Side-chain replacements in a nanobody designed against human FDXACB1

The surface considered here, on human ferredoxin-fold anticodon-binding domain-containing protein 1 (FDXACB1), comprises the face of a helix, a neighbouring β-strand, the loop joining them and part of a second helix. All structures and binding outcomes described below come from computation, and none has been measured.

Target sequence: LYPPCYVHDVSFWIDQKKGFDELEFHTVARAVSQDTIISIQFLSRFQHPKTQQVSLCYRLTYQTCDKALTQQQVASMQSQFRKEIQQHLYVIPR

Starting nanobody sequence: QVQLQESGGGLVQPGGSLRLSCAASGFTFSSYAMYWVRQAPEKGLEWVSTISSSGSTIYYEDSVKGRFTVSRDNAKNTLYLQMNSLKPEDAAQYYCARDTYTYTYEGSVRTATWSFQYRGQGTQVTVSS

The predicted pose of the binder on its target:
């Protein structure tokens, strides 16, 4: 039997002057979730045709091998992850 | 080839301090986040701290927060852990570690997964009254 798997997307506008540091993004994901986020999928990049603002969308998959996750635990991790990327990567949530 | 070598462990009394070092070679140290993990007898590995490649993002496990300080010197390829106010429950073999991401592609979608950690032989920290 496979343990349950939870999927959450995160989308955000980046600070184009500072750029987006994907290694820091992965570091924050690892720090917030340790081994619970098992994959991160880059889904899309969108550049607004008038403002030239750039947004990114990623899909996070939460799963453990040896303990059941609850939806509430995952939601808490996702919420914390969204806060941490704003602080460390200077992104604005969509 | 990736090499990590921990040092600085020893015997201290409760409340004492130690500074661990990890010498890295065989990879571009400044491009990787680094971790401290520990293993006590009869326990699995426990994450202690994470520091980003630039050193700008730092996290600690709750039980060490406020007592331990992780840092890195990218010019010297060295990771440090300053451990203050040591408690008996901190006694463990301490390892520095590096993660590796593996990318796979399906069309324009890319997926990063954690693949491996490299770690050294560790350094022993003993806390006794």
């Amino acid at each position: 039997l496979y343990p349950p798997c939870y999927v959450h997307d995160v989308s955000f506008w980046i600070d184009q002057k500072k750029g987006f540091d994907e290694l820091e993004f992965h570091t924050v994901a690892r720090a917030v979730s340790q081994d619970t986020i098992i994959s991160i999928q880059f889904l899309s990049r969108f550049q607004h045709p008038k403002t030239q603002q750039v947004s990114l969308c990623y899909r996070l998959t939460y799963q453990t091998c040896d303990k059941a996750l609850t939806q509430q635990q995952v939601a808490s991790m996702q919420s914390q992850f969204r806060k941490e990327i704003q602080q460390h990567l200077y992104v604005i949530p969509r | 080839q990736v090499q990590l070598q921990e040092s600085g462990g020893g015997l201290v009394q409760p409340g004492g301090s130690l500074r661990l070092s990890c010498a890295a070679s065989g990879f571009t140290f400044s491009s990787y986040a680094m971790y401290w993990v520990r293993q006590a007898p009869e326990k699995g590995l426990e994450w202690v701290s994470t520091i980003s490649s630039s050193g700008s993002t730092i996290y600690y496990e709750d039980s060490v927060k406020g007592r331990f300080t992780v840092s890195r010197d990218n010019a010297k390829n060295t990771l440090y852990l300053q451990m203050n106010s040591l408690k008996p429950e901190d006694a463990a073999q301490y390892y520095c570690a590096r993660d590796t991401y593996t990318y796979t592609y399906e069309g324009s979608v890319r997926t990063a997964t954690w693949s491996f950690q490299y770690r050294g032989q560790g350094t022993q920290v003993t806390v006794s009254s």

Residues are numbered sequentially along each chain, without an antibody numbering scheme. The model cannot place the starting nanobody reliably on the target. Each variant is made from the best design so far and compared with it.

The first variant, S52N/S54G in CDR2, is no more likely to bind, by the model, than the start. Neither design has a dependable position on the target, so no contact can be assigned to the new amide or the more flexible glycine. Despite the tie, both replacements are carried forward.

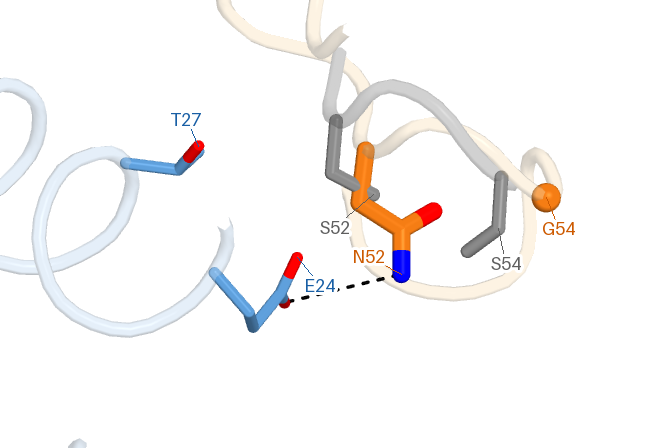
S52N/S54G with target E24 and T27; in the close-ups, old side chains are gray, new ones orange and target residues blue. Throughout, dashed lines are the polar contacts of just the one model drawn; a bond that most other predictions lack is treated as absent in the text.

R110W in CDR3 leaves the predicted binding just as poor. Exchanging a positive charge for a large aromatic ring does not settle where the nanobody sits, and the replacement is dropped.

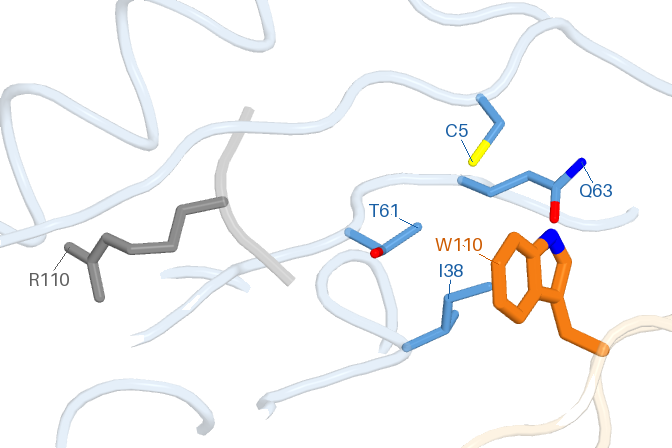
R110W with target C5, I38, T61 and Q63, the old binder overlaid on the new pose.

With R110W/W114H, the modelled interaction is again no better. This pair in effect moves a tryptophan along CDR3 and leaves a smaller, more polar histidine behind. The placement remains uncertain, and the binder keeps R110 and W114.

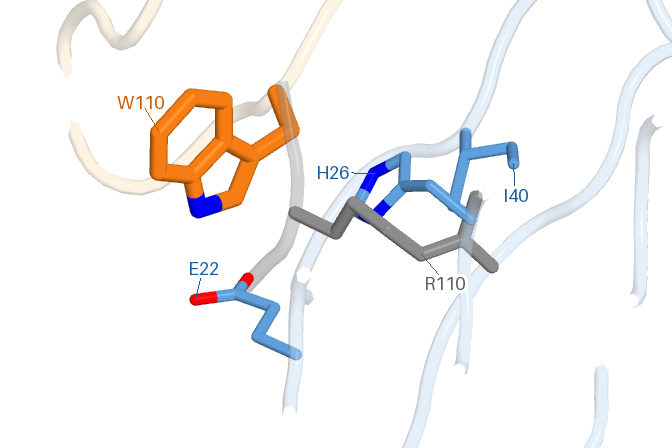
R110W with target E22, H26 and I40, the old binder overlaid on the new pose.

S56D/E61K, spanning CDR2 and the adjoining framework, makes the modelled interaction far stronger. The nanobody now takes a defined position, although its D56 has no lasting contact and its K61 only grazes target Q34. These contacts hardly explain the gain. Removing the binder's E61 may relieve repulsion near the target loop carrying D35, but neither replacement is tested alone. Both enter the best design so far.

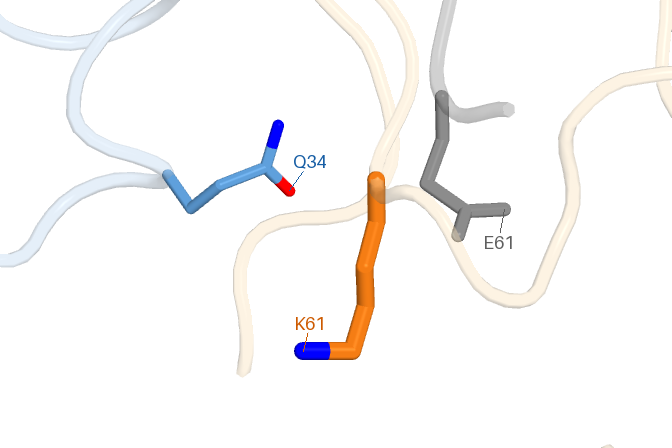
E61K with target Q34.

The CDR3 variant R110W/T111Q/T113W is far less likely to bind, by the model. Beforehand, binder R110 forms a salt bridge with target E22 and lies against target F42, to which it is also hydrogen-bonded backbone to backbone. Binder T111 hydrogen-bonds to target Q41, and binder T113 rests on target S39. Afterwards there is no reliable placement. Losing the charge pair and the strand-favoring threonines plausibly disrupts CDR3's pairing with the target strand. The variant is discarded.

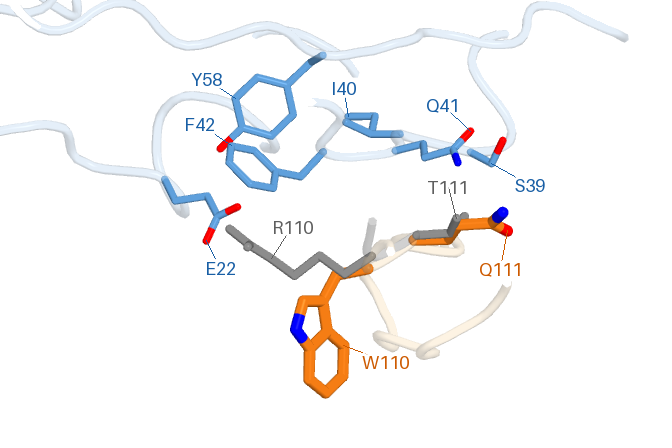
R110W/T111Q with target E22, S39, I40, Q41, F42 and Y58.

R110Y/A112I/T113L/W114Y also weakens the modelled interaction greatly. Besides altering positions 110 and 113, it replaces binder A112, whose backbone pairs with target I40, and binder W114, whose broad ring lies against target R30, I37, I38, S39 and I40. The model no longer finds a trustworthy arrangement. Bulkier residues may crowd the strand, and tyrosine may cover the tryptophan's site incompletely, but their effects cannot be separated. None is kept.

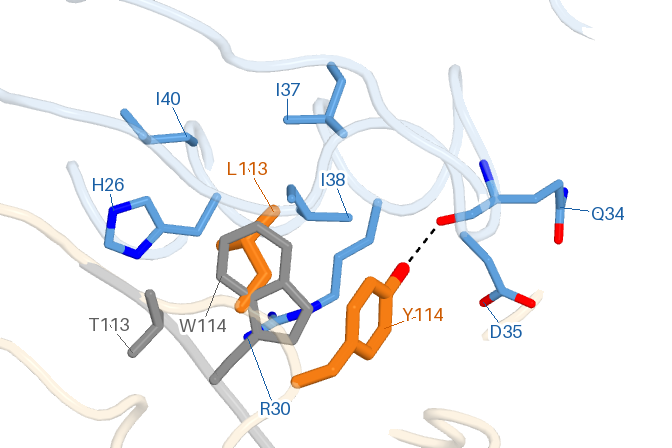
T113L/W114Y with target H26, R30, Q34, D35, I37, I38 and I40.

Under the single CDR2 replacement S53T, the modelled interaction gets weaker. Neither serine nor threonine keeps a steady hold on the target, so the contacts do not explain the cost of the added methyl group. The best design so far retains S53.

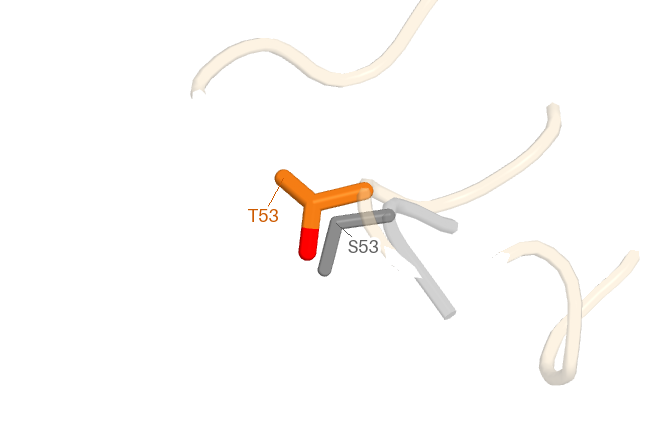
S53T, with no target residue close enough to be drawn.

D56S/K61A/T100V/A112S/F116Y is far more likely to bind, by the model. In CDR3, S112 preserves the backbone bond to target I40 and adds packing and a hydrogen bond with target H26. Binder F116 had rested on target R30, whereas Y116, with its added hydroxyl, hydrogen-bonds to target D35. Binder positions 56 and 100 still lack stable contacts, and A61 brushes target Q34 as lysine did.

Elsewhere, binder N52 gains a hydrogen bond to target E24 and binder T57 gains bonds to target E24 and H88, while binder Y103 loses its packing against target H26. The richer polar network probably helps, though no single replacement can be credited. The result also suggests that the earlier gain did not require D56 or K61 as such. This variant becomes the best design so far.

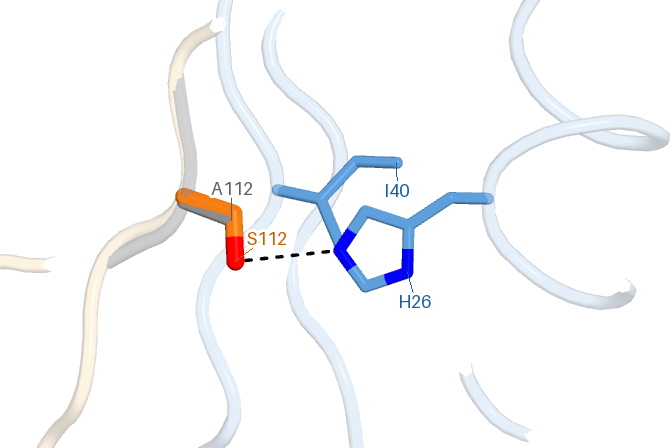
A112S with target H26 and I40.

For Y35Q/T57R/R110H/T111L, the modelled interaction becomes much weaker. Each original residue combines packing with a polar contact: Y35 in CDR1 with target R30, T57 in CDR2 with target E24 and H88, and R110 and T111 in CDR3 with target E22, F42 and Q41. The variant cannot be placed with confidence. Histidine is shorter than arginine and mostly uncharged, and leucine's side chain cannot hydrogen-bond, so several anchors may fail together. These replacements are set aside.

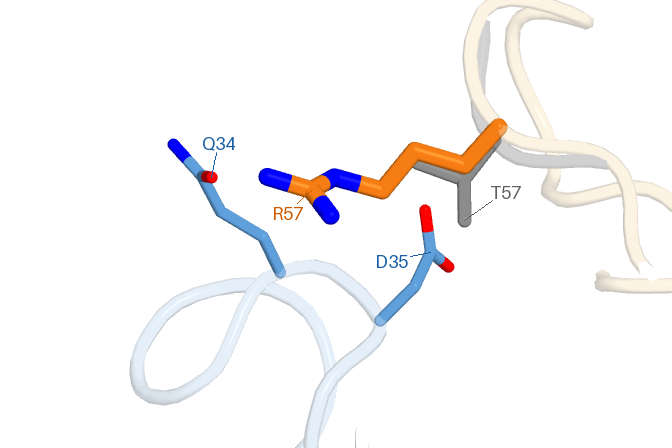
T57R with target Q34 and D35, the old binder overlaid on the new pose.

T57N/Y59V/S108M likewise leaves the nanobody much less likely to bind, by the model. Binder Y59 in CDR2 had spanned both target helices, lying against V28, A31, V32 and E84 and hydrogen-bonding to E84 and H88. Binder S108 in CDR3 had only skimmed target F42 and L43. The defined placement is now lost. Valine lacks tyrosine's reach and hydroxyl, making it a plausible cause, but the bonds of binder T57 are at stake too. The variant is not retained.

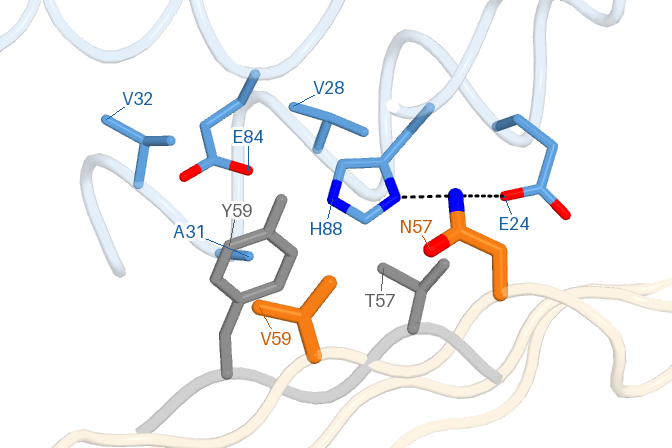
T57N/Y59V with target E24, V28, A31, V32, E84 and H88.

A33T/S53R/V100I/S112A makes the modelled interaction slightly stronger. Binder R53 reaches target D21 to form a salt bridge, where serine had no lasting contact. Binder A112 gives up serine's contacts with target H26 but keeps the backbone bond to target I40. Position 33 in CDR1 still only grazes target T27, and position 100 in CDR3 remains without a steady partner. The new charge pair may outweigh the lost hydrogen bond, and arginine's length and charge could explain why it succeeds in making a contact that threonine did not. All four replacements are carried forward.

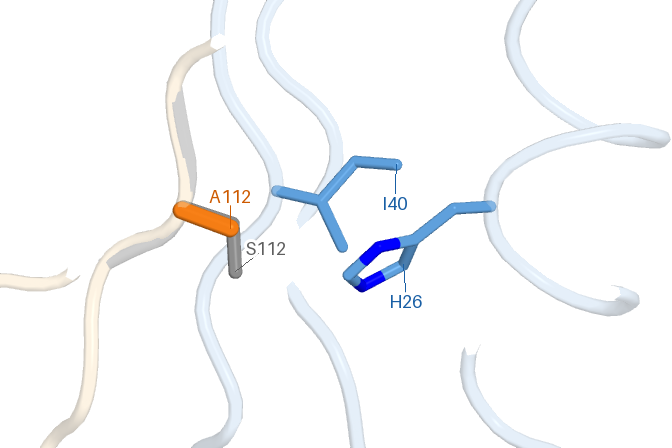
S112A with target H26 and I40.

T33A/I100V/V109Y leaves the modelled interaction about the same. In CDR3, Y109 lies against target Q41 and L43 just as valine does, suggesting room for a larger side chain without evident benefit. The reversions at binder positions 33 and 100 alter no contacts. The best design so far stands.

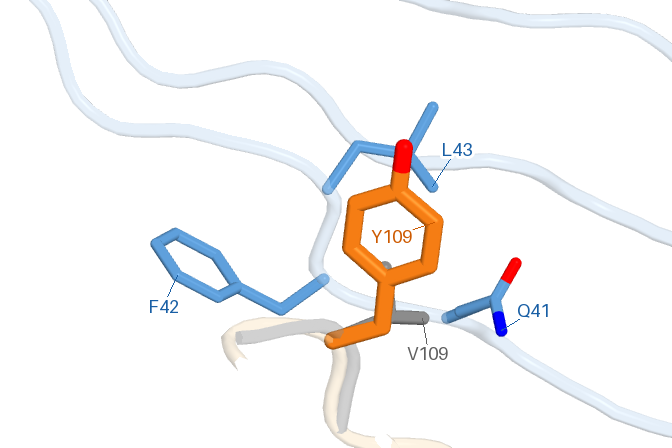
V109Y with target Q41, F42 and L43.

With T33A/S115A, the nanobody is less likely to bind, by the model. Binder position 33 stays in marginal contact with target T27, and position 115 in CDR3 has no steady contact before or after. The differences arise elsewhere: binder T57 loses its bond to target E24 and binder Y59 its packing against target V28 and E84, although binder Y116 gains a hydrogen bond to target R30. An indirect loosening of CDR2 may account for the decline. The pair is rejected.

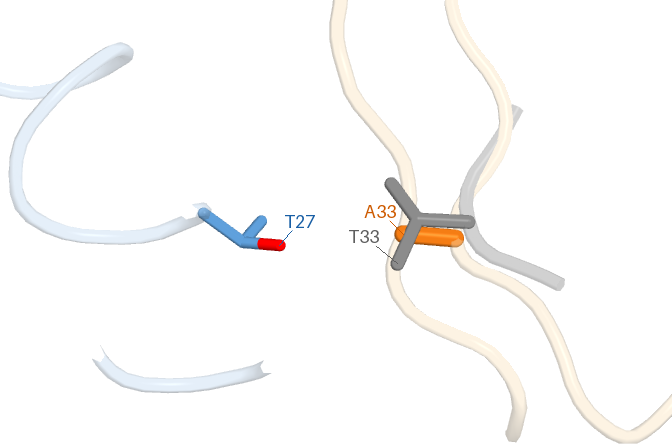
T33A with target T27.

T33A/I100V/S115D is about as likely to bind, by the model, as the best design so far. Binder A33 brushes target T27 as threonine does, and binder positions 100 and 115 still make no lasting contact. Position 115 may prefer a polar residue to alanine, but the accompanying I100V prevents a clean comparison. The variant is not adopted.

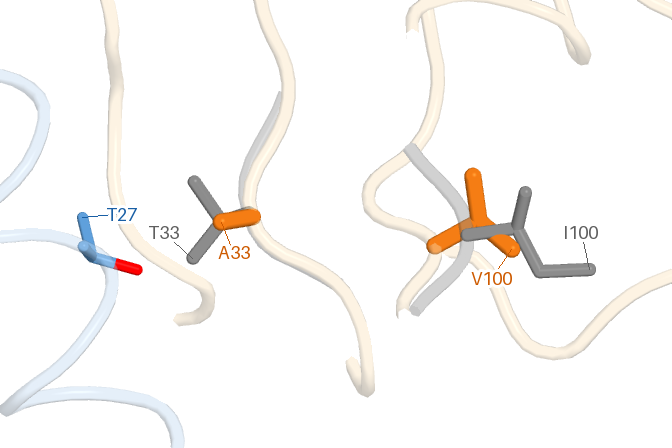
T33A/I100V with target T27.

The best design overall is therefore the one produced by A33T/S53R/V100I/S112A. It differs from the start by A33T/S52N/S53R/S54G/E61A/T100I/F116Y, has a confidently predicted interface and is far more likely to bind, by the model.

Final nanobody sequence: QVQLQESGGGLVQPGGSLRLSCAASGFTFSSYTMYWVRQAPEKGLEWVSTINRGGSTIYYADSVKGRFTVSRDNAKNTLYLQMNSLKPEDAAQYYCARDIYTYTYEGSVRTATWSYQYRGQGTQVTVSS

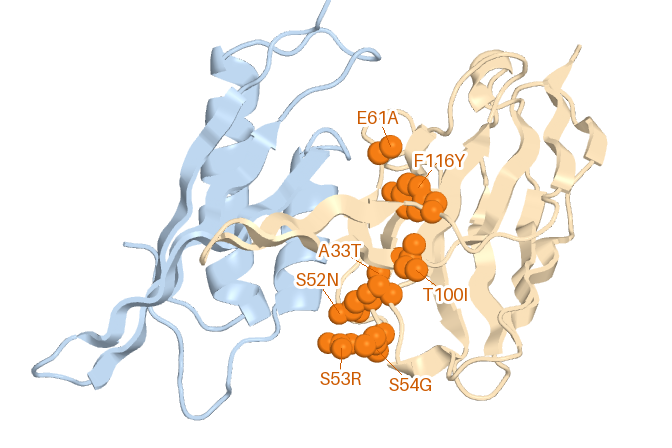
The whole final complex, with the target pale blue, the binder pale orange and side chains that differ from the start as orange spheres.

Against this target, the predictions favor a CDR3 that pairs its backbone with target I40 and F42. That stretch carries arginine at 110 for target E22, threonines at 111 and 113 for target Q41 and S39, a small residue at 112, and tryptophan at 114 between the strand and target R30. Binder position 109 accepts valine or tyrosine.

Over the helices and loop, the predictions favor aromatic and polar side chains with complementary charges. Binder Y59 spans the helices, binder N52 and T57 hydrogen-bond to target E24, and binder R53 pairs with target D21. Binder Y35, D99 and Y101 engage target R30, binder Y116 bonds to target D35, and framework W47, Y60 and D62 meet target Q34. Several of these are supported by their modelled contacts alone. The predictions argue against rebuilding binder positions 110 to 114 with bulky residues or replacing the hydrogen-bonding residues at 35, 57 and 59, although those changes are seen only in combination. Threonine at 53 is also disfavored, as are, more tentatively, glutamate at 61 and alanine at 115.